# Mutating a minibinder against ferredoxin

The target is a ferredoxin, a small iron–sulfur protein of the kind that carries electrons.

Target sequence: MSSLTCSLVKERCIACGLCAVYAPEIFDYDEEGIVLFTQEPTSTHQYIANDQYDATLKAYQKCPVRAILIEKE

The site centred on the target's loop residues Cys13, Ile14 and Cys16, and Cys63 through Arg66. Around them lay Arg12, Tyr60 and Lys62 in helices and Leu69 in a strand. A helical minibinder of 94 residues faced this surface with its helices 2 and 3.

Starting binder: PHLKYFSGSLKELAEVVRHELRKLFRMLSKEEFYAELIEIATDYNEAADRLGASEKDIEAVGDAFAKIAKNLDDDEAVEEAFDELDEALDRAAQ

Modelled complex:
């Protein structure tokens, strides 16, 4: 059984706005446009539901600065 | 340049990125450079991953891209960020 964990490196985020384009149910932004998790805004780690894997991977791939990291278990 | 179809080595990719970003930084307004940096960084990440660079090395390059983007108005900080980019690109190309 595999699972996907997503981590944020907020200090690397440049407020480009791409994360919620690809994964709107996972990512949101604070007042300054820095990425956060919609359901856990104060966390920097979240388990990703199976139906959100593809969207989360796309956001990871498109981030120009790798502010979104993924780990498969 | 059109890096998303880049077919050379990681060393050649590093040289293209280093040359193009420094050229564009001198030639463009900060707003224009910011847009080009995002495009080049996204293309670099995809090309480097395709060519076999490790995720750790791509992350270090990404950290340098972020520092450049965040320090465009601070000449000393941006030059330090470009130096960090050079080191990270060289490491990814090993």
């Amino acid at each position: 059984m595999s699972s996907l964990t997503c981590s944020l490196v907020k200090e690397r985020c440049i407020a480009c706005g791409l994360c919620a384009v690809y994964a709107p149910e996972i990512f949101d932004y604070d007042e300054e446009g820095i990425v956060l998790f919609t359901q856990e805004p104060t966390s920097t780690h979240q388990y990703i539901a199976n139906d959100q894997y593809d969207a989360t991977l796309k956001a990871y791939q498109k981030c120009p600065v790798r502010a979104i990291l993924i780990e498969k278990e | 340049p059109h890096l998303k179809y880049f077919s050379g080595s990681l060393k050649e990719l590093a040289e293209v990125v280093r040359h193009e970003l420094r050229k564009l930084f001198r030639m463009l307004s900060k707003e224009e450079f910011y847009a080009e940096l995002i495009e080049i960084a996204t293309d670099y990440n995809e090309a480097a991953d395709r060519l076999g660079a490790s995720e750790k090395d791509i992350e270090a390059v990404g950290d340098a891209f972020a520092k450049i983007a965040k320090n465009l108005d601070d000449d000393e900080a941006v030059e330090e960020a470009f130096d960090e980019l050079d080191e990270a690109l060289d490491r990814a190309a090993q």

All structures and changes in binding described here were predicted by computation, and none was confirmed by measurement. Each round tested a mutation of the best binder so far, called the baseline.

## Round 1: D49E

The D49E variant was expected to bind about as well as the baseline. Asp49, in binder helix 2, had no stable contact with the target. The longer glutamate reached the target's Arg66 and formed a salt bridge, but this brought no evident gain and was not kept.

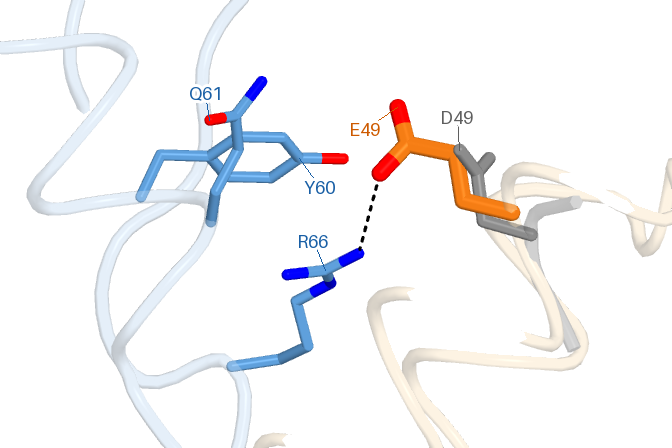
D49E beside target Tyr60, Gln61 and Arg66, with the old side chain gray, the new one orange and target residues blue. Here and below, any dashes link polar atoms that lie close in one sampled model; the text counts only contacts that most of the models share.

## Round 2: E55G

With E55G, predicted affinity stayed roughly level. Glu55, in binder helix 3, had a hydrogen bond to target Tyr60 and a salt bridge to target Arg66. Glycine lost both, suggesting that they contributed little in this design. The baseline remained unchanged.

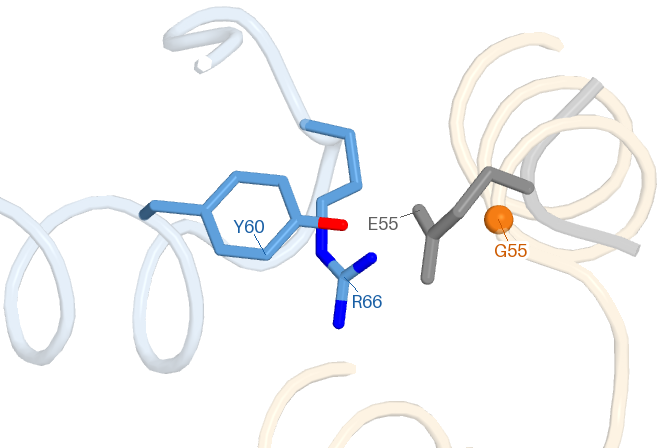
E55G beside target Tyr60 and Arg66.

## Round 3: A41I

For modelled binding, A41I was strongly detrimental. The methyl group of Ala41, in binder helix 2, had rested against target Pro64. Isoleucine gave no reliable bound structure, perhaps because its bulk did not fit there, and it was discarded.

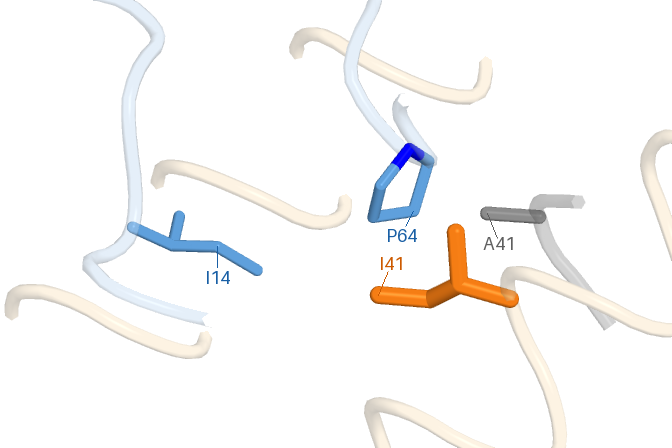
A41I beside target Ile14 and Pro64.

## Round 4: A66S

The A66S variant showed improved binding in the model and became the baseline. Ala66, in binder helix 3, had packed against target Arg12 and Val65. Serine kept both contacts and added a hydrogen bond to the Arg12 backbone, a likely source of the gain at little cost in size. Elsewhere, binder Glu59 began packing against Arg12, while binder Glu55 lost its salt bridge to target Arg66.

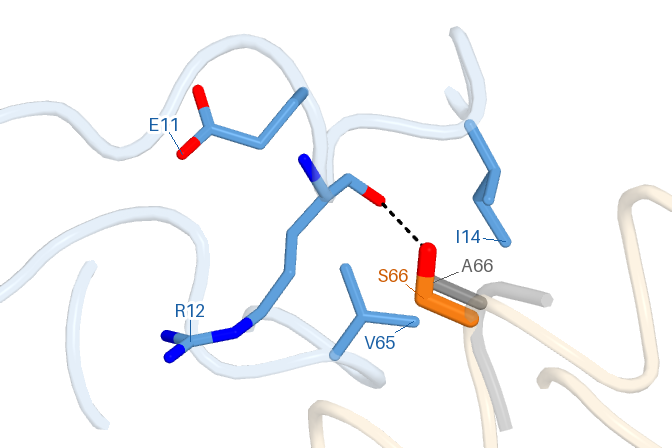
A66S beside target Glu11, Arg12, Ile14 and Val65.

## Round 5: E59L

The E59L variant seemed, by computation, to bind less strongly than the baseline and was dropped. Glu59, in binder helix 3, had packed against target Arg12 and Leu69 and formed a salt bridge with Arg12. Leucine touched target Arg66 and Leu69 but left Arg12, suggesting that a polar tip helped engage that arginine. Packing was also lost between binder Ile38 and target Ile14, and between binder Asp63 and Arg12.

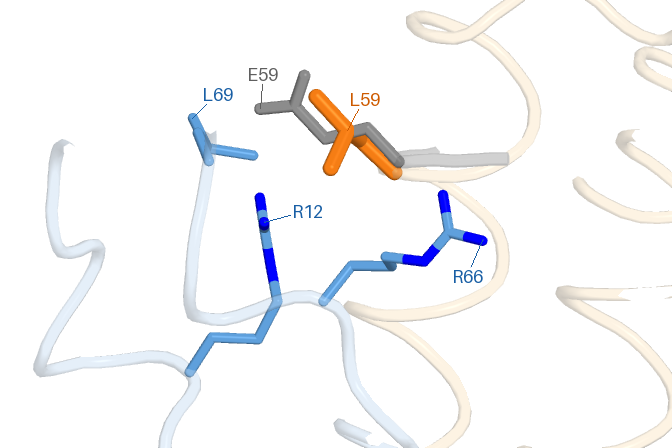
E59L beside target Arg12, Arg66 and Leu69.

## Round 6: E55D

The predicted affinity of E55D stayed close to the baseline. Binder Glu55 now offered only its hydrogen bond to target Tyr60, and the shorter aspartate merely grazed that residue. The bond again appeared dispensable, but with no gain, glutamate stayed.

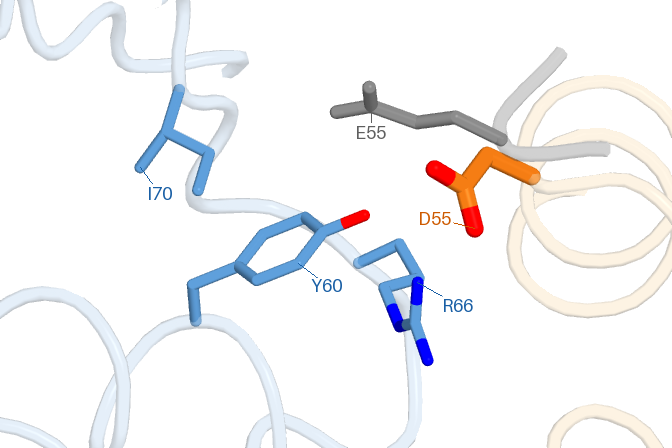
E55D beside target Tyr60, Arg66 and Ile70.

## Round 7: A41V

The A41V variant was expected to bind far less tightly than the baseline. Where binder Ala41 had sat against target Pro64, valine yielded no dependable model of the complex. Even two extra methyl groups were apparently too much, and alanine was retained.

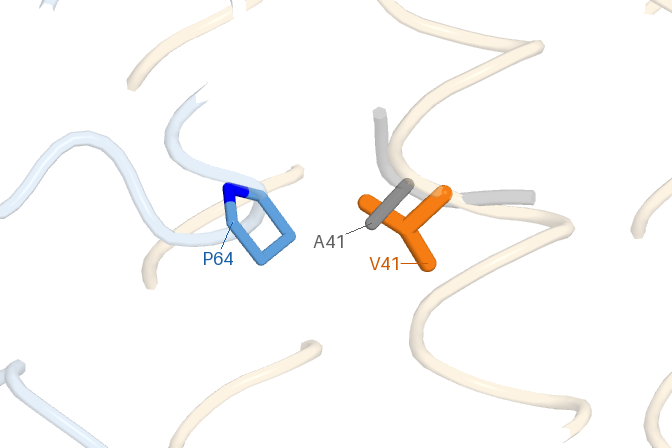
A41V beside target Pro64.

## Round 8: E59Q

With E59Q, predicted affinity improved, and the mutation joined A66S in the baseline. Glutamine preserved the binder's packing against target Arg12 and Leu69 and replaced the Arg12 salt bridge with a hydrogen bond. Binder Glu55 regained its bridge to target Arg66, while binder Asn45 stopped packing on that arginine. Because binder Asp63 already paired with Arg12, a neutral polar partner may have suited it better than another acid.

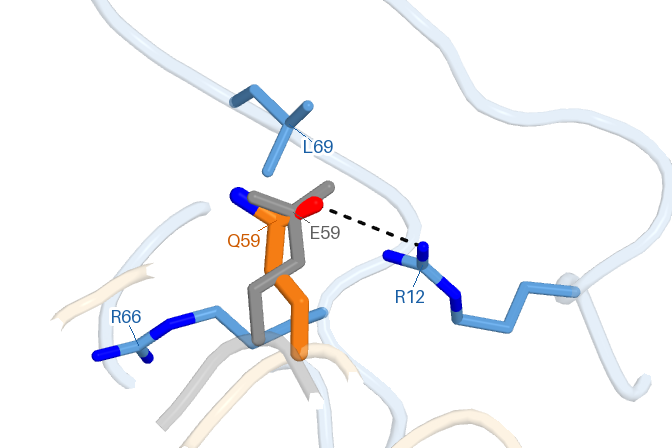
E59Q beside target Arg12, Arg66 and Leu69.

## Round 9: N45L

For computed binding, N45L was severely detrimental and was rejected. Asn45, in binder helix 2, had formed hydrogen bonds to the backbone of target Cys63 and Pro64. Leucine, similar in size but nonpolar, could only pack against target Pro64 and Arg66. Binder Tyr34 also lost its packing on target Ile14, and binder Gln59 lost contact with target Arg12, suggesting that the amide had helped position the wider interface.

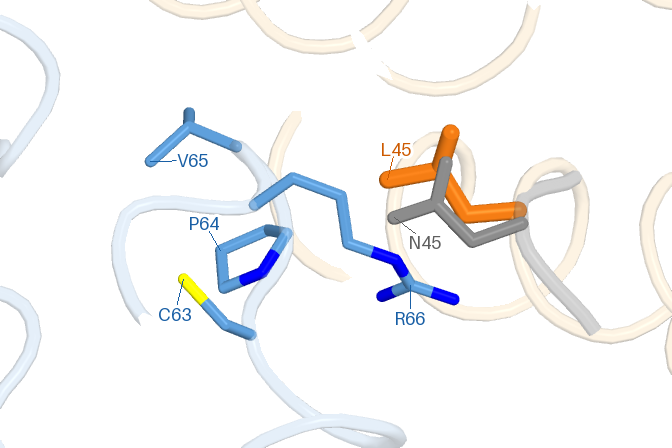
N45L beside target Cys63, Pro64, Val65 and Arg66.

## Round 10: A41L

The A41L variant showed greatly reduced binding in the model and was not kept. Like alanine, leucine packed against target Pro64. However, binder Gln59 lost its hold on target Arg12, although binder Asp49 gained a salt bridge to target Arg66. Together with isoleucine and valine, this suggested that extra bulk at position 41 prevented the binder from seating closely.

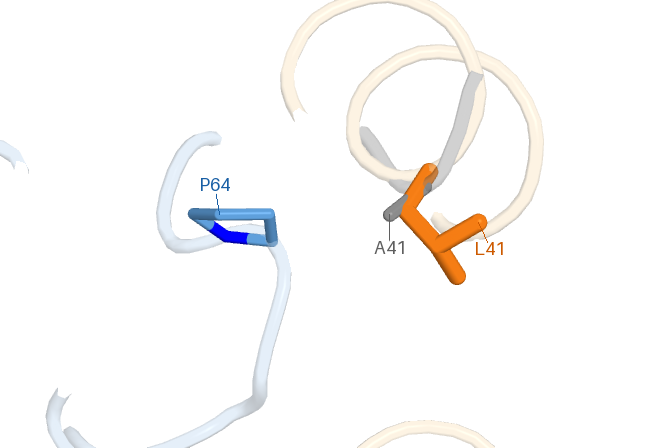
A41L beside target Pro64.

## Round 11: N45G

The N45G variant seemed, by computation, to bind much less strongly, so the baseline stood. Glycine made a hydrogen bond through its own backbone to target Arg66 but lost asparagine's bonds to target Cys63 and Pro64. Binder Gln59 disengaged from target Arg12, and binder Asp63 stopped packing against it. The similar results with leucine and glycine pointed to the missing amide as the cause.

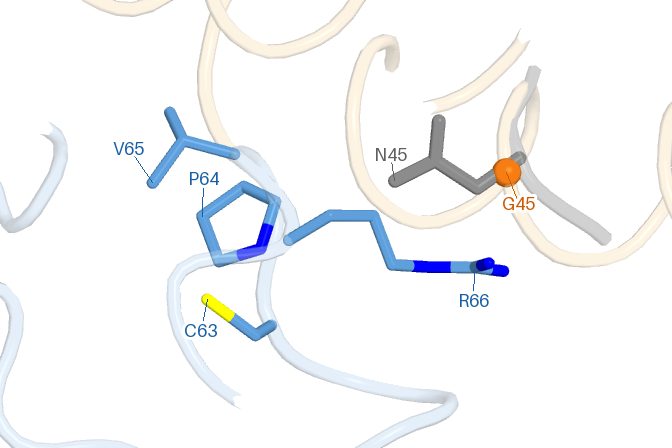
N45G beside target Cys63, Pro64, Val65 and Arg66.

## Round 12: Y34F

The predicted affinity of Y34F rose above the baseline, and the mutation was carried forward. Tyr34, in binder helix 2, had packed against target Ile14 and formed a hydrogen bond to its backbone. Phenylalanine gave up the bond but kept the packing, and binder Ile38 gained contact with target Cys16. Removing the hydroxyl may have let the helix settle more closely onto this nonpolar patch.

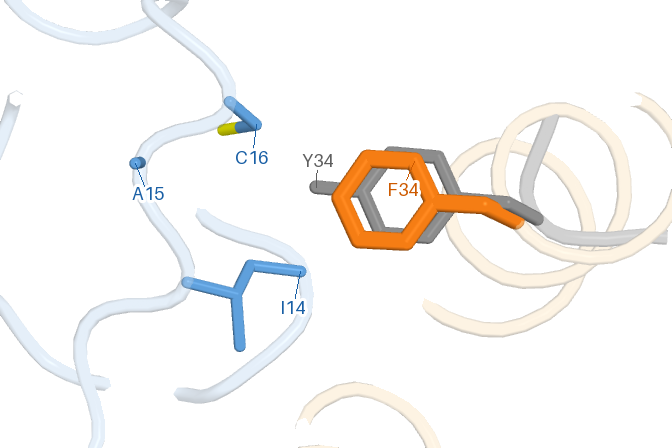
Y34F beside target Ile14, Ala15 and Cys16.

## Round 13: Q59E

The Q59E variant was expected to bind less tightly than the baseline, so glutamine stayed. Binder Gln59 had made a hydrogen bond to target Arg12 and packed against Arg12, Arg66 and Leu69. Glutamate restored the Arg12 salt bridge but lost the contact with Arg66, which binder Asn45 picked up. This reversal supported the preference for a neutral amide seen in round 8.

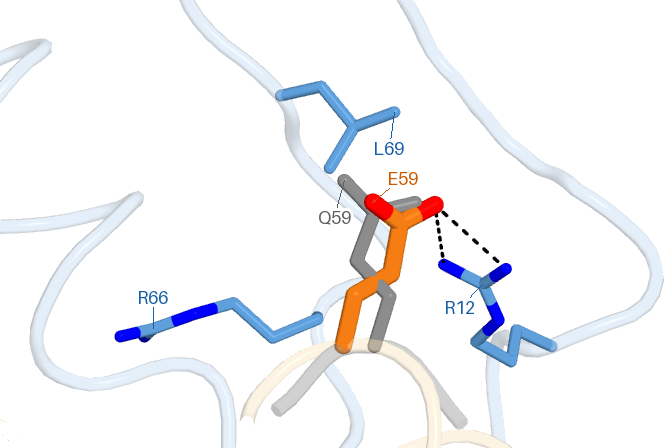
Q59E beside target Arg12, Arg66 and Leu69.

## Round 14: E79Q

With E79Q, predicted affinity was essentially retained. Neither glutamate nor glutamine at this position in binder helix 4 made a lasting contact with the target. Removing the charge offered no advantage, and the baseline stood.

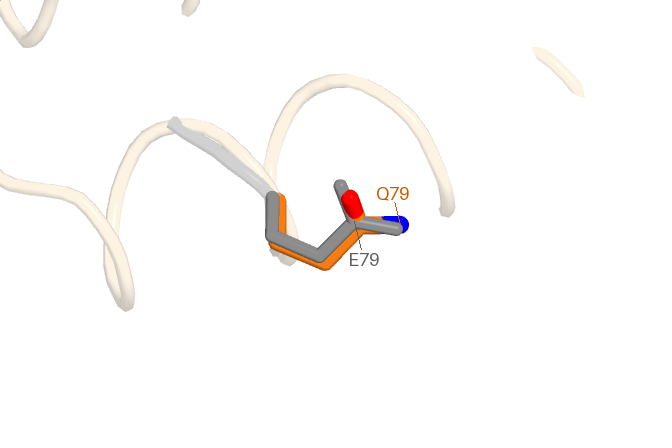
E79Q, with no target residue close enough to be drawn.

## Round 15: E80R

For modelled binding, E80R was about neutral and was not adopted. This neighbouring position in binder helix 4 also lay away from the target with either side chain, which probably explained why even a charge reversal mattered little.

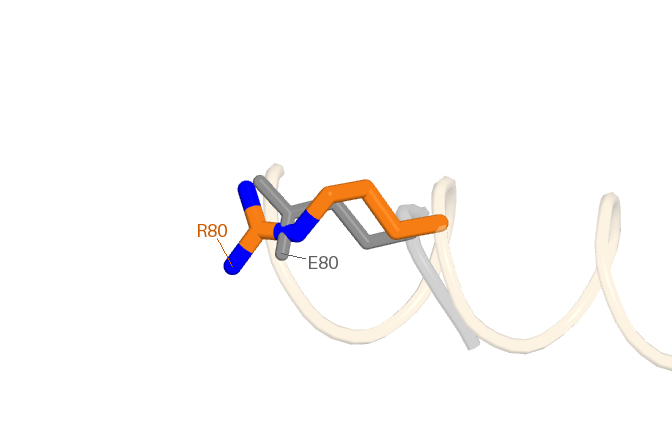
E80R, with no target residue close enough to be drawn.

## Round 16: E55P

The E55P variant showed sharply reduced binding in the model and was discarded. Binder Glu55 had packed against target Tyr60, with a hydrogen bond to it and a salt bridge to target Arg66. Proline lost all of these. Binder Asn45 gained packing on Arg66, but binder Gln59 left target Arg12 and binder Asp63 no longer packed against it. Since glycine had been tolerated earlier, proline's rigid ring may have done additional harm by distorting helix 3.

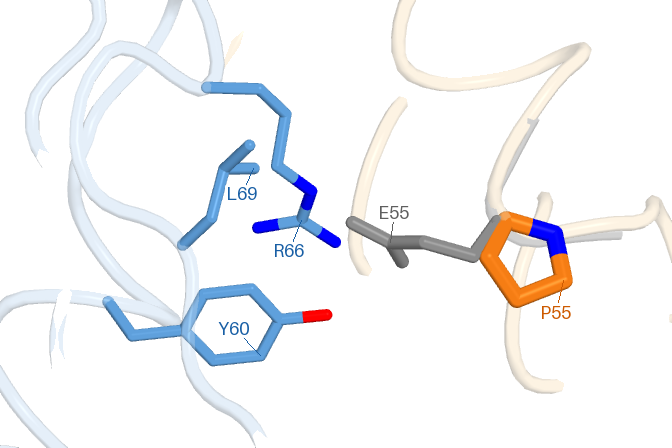
E55P beside target Tyr60, Arg66 and Leu69.

## Round 17: D49E

On the updated baseline, D49E seemed, by computation, to leave binding about as strong as before. Binder Asp49 again lacked a stable contact, and glutamate again formed a salt bridge with target Arg66. The attraction may have been offset by the cost of desolvating and ordering a flexible side chain. Aspartate was retained.

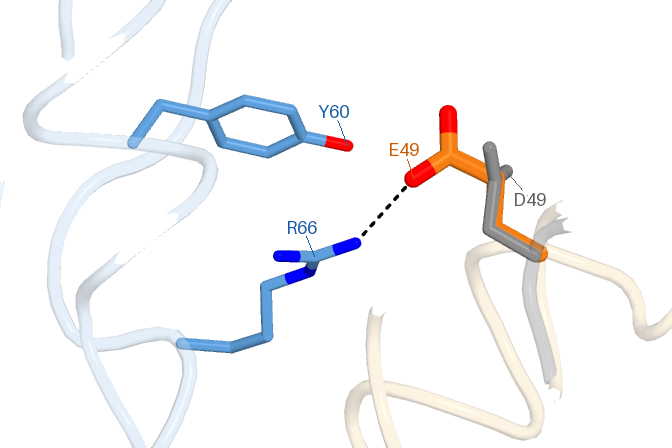
D49E beside target Tyr60 and Arg66.

## Round 18: E55D

The predicted affinity of E55D fell below the current baseline, so glutamate stayed. Aspartate kept the hydrogen bond to target Tyr60 but lost both the packing against it and the salt bridge to target Arg66, while binder Asn45 gained packing on Arg66. Glu55 had more contacts to lose than in round 6. Yet glycine had shed the same bridge harmlessly in round 2, so the contacts did not fully explain the result.

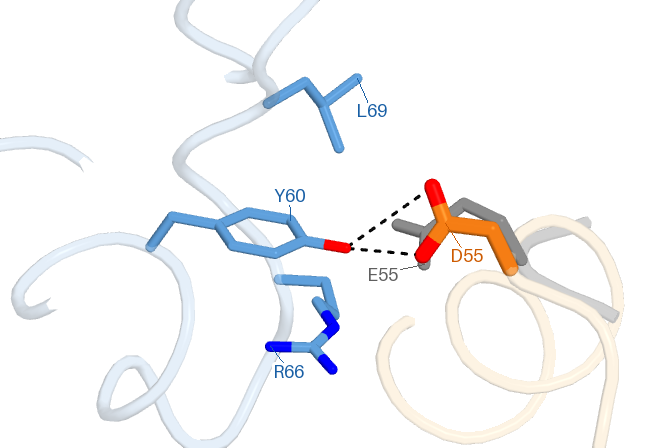
E55D beside target Tyr60, Arg66 and Leu69.

## Round 19: I38L

The I38L variant was expected to bind less tightly than the baseline and was not kept. Ile38, in binder helix 2, had spanned target Ile14, Cys16 and Pro64, whereas leucine touched only Pro64. The two side chains are isomers, so the position of the branch probably determined the fit.

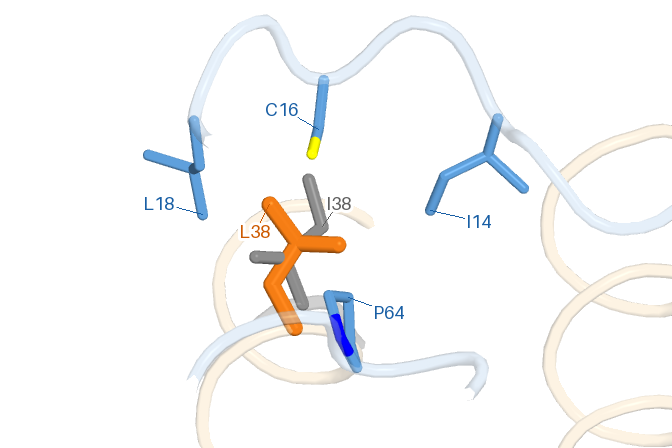
I38L beside target Ile14, Cys16, Leu18 and Pro64.

## The resulting design

The best design combined Y34F, E59Q and A66S. It was predicted to bind far better than the starting binder, and its interface was modelled with confidence.

Final binder: PHLKYFSGSLKELAEVVRHELRKLFRMLSKEEFFAELIEIATDYNEAADRLGASEKDIQAVGDAFSKIAKNLDDDEAVEEAFDELDEALDRAAQ

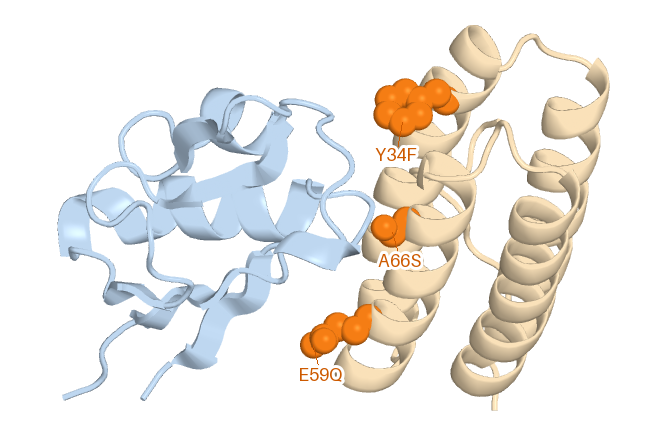
The final complex, with the target pale blue, the binder pale orange and the side chains that differ from the start shown as orange spheres.

## What this target wants from a binder

Along binder helix 2, the predictions favored close nonpolar packing: Phe34 against target Ile14, Ile38 across target Ile14, Cys16 and Pro64, and a small Ala41 against Pro64. They also strongly favored the amide of Asn45, bonded to the backbone of target Cys63 and Pro64.

Along helix 3, they favored polar side chains around target Arg12, with a neutral Gln59 and a small Ser66 that reached its backbone. Binder Glu55, facing target Tyr60 and Arg66, was preferred to aspartate only in the later baseline. Binder Thr42, Ile58, Asp63, Ala69 and Lys70 also contacted the target, but their alternatives were untested.

The predictions argued most strongly against larger side chains at binder position 41, loss of the amide at 45 and proline at 55. They also disfavored leucine at 38 or 59 and glutamate at 59. An extra salt bridge from position 49 and charge changes in helix 4 brought no predicted benefit.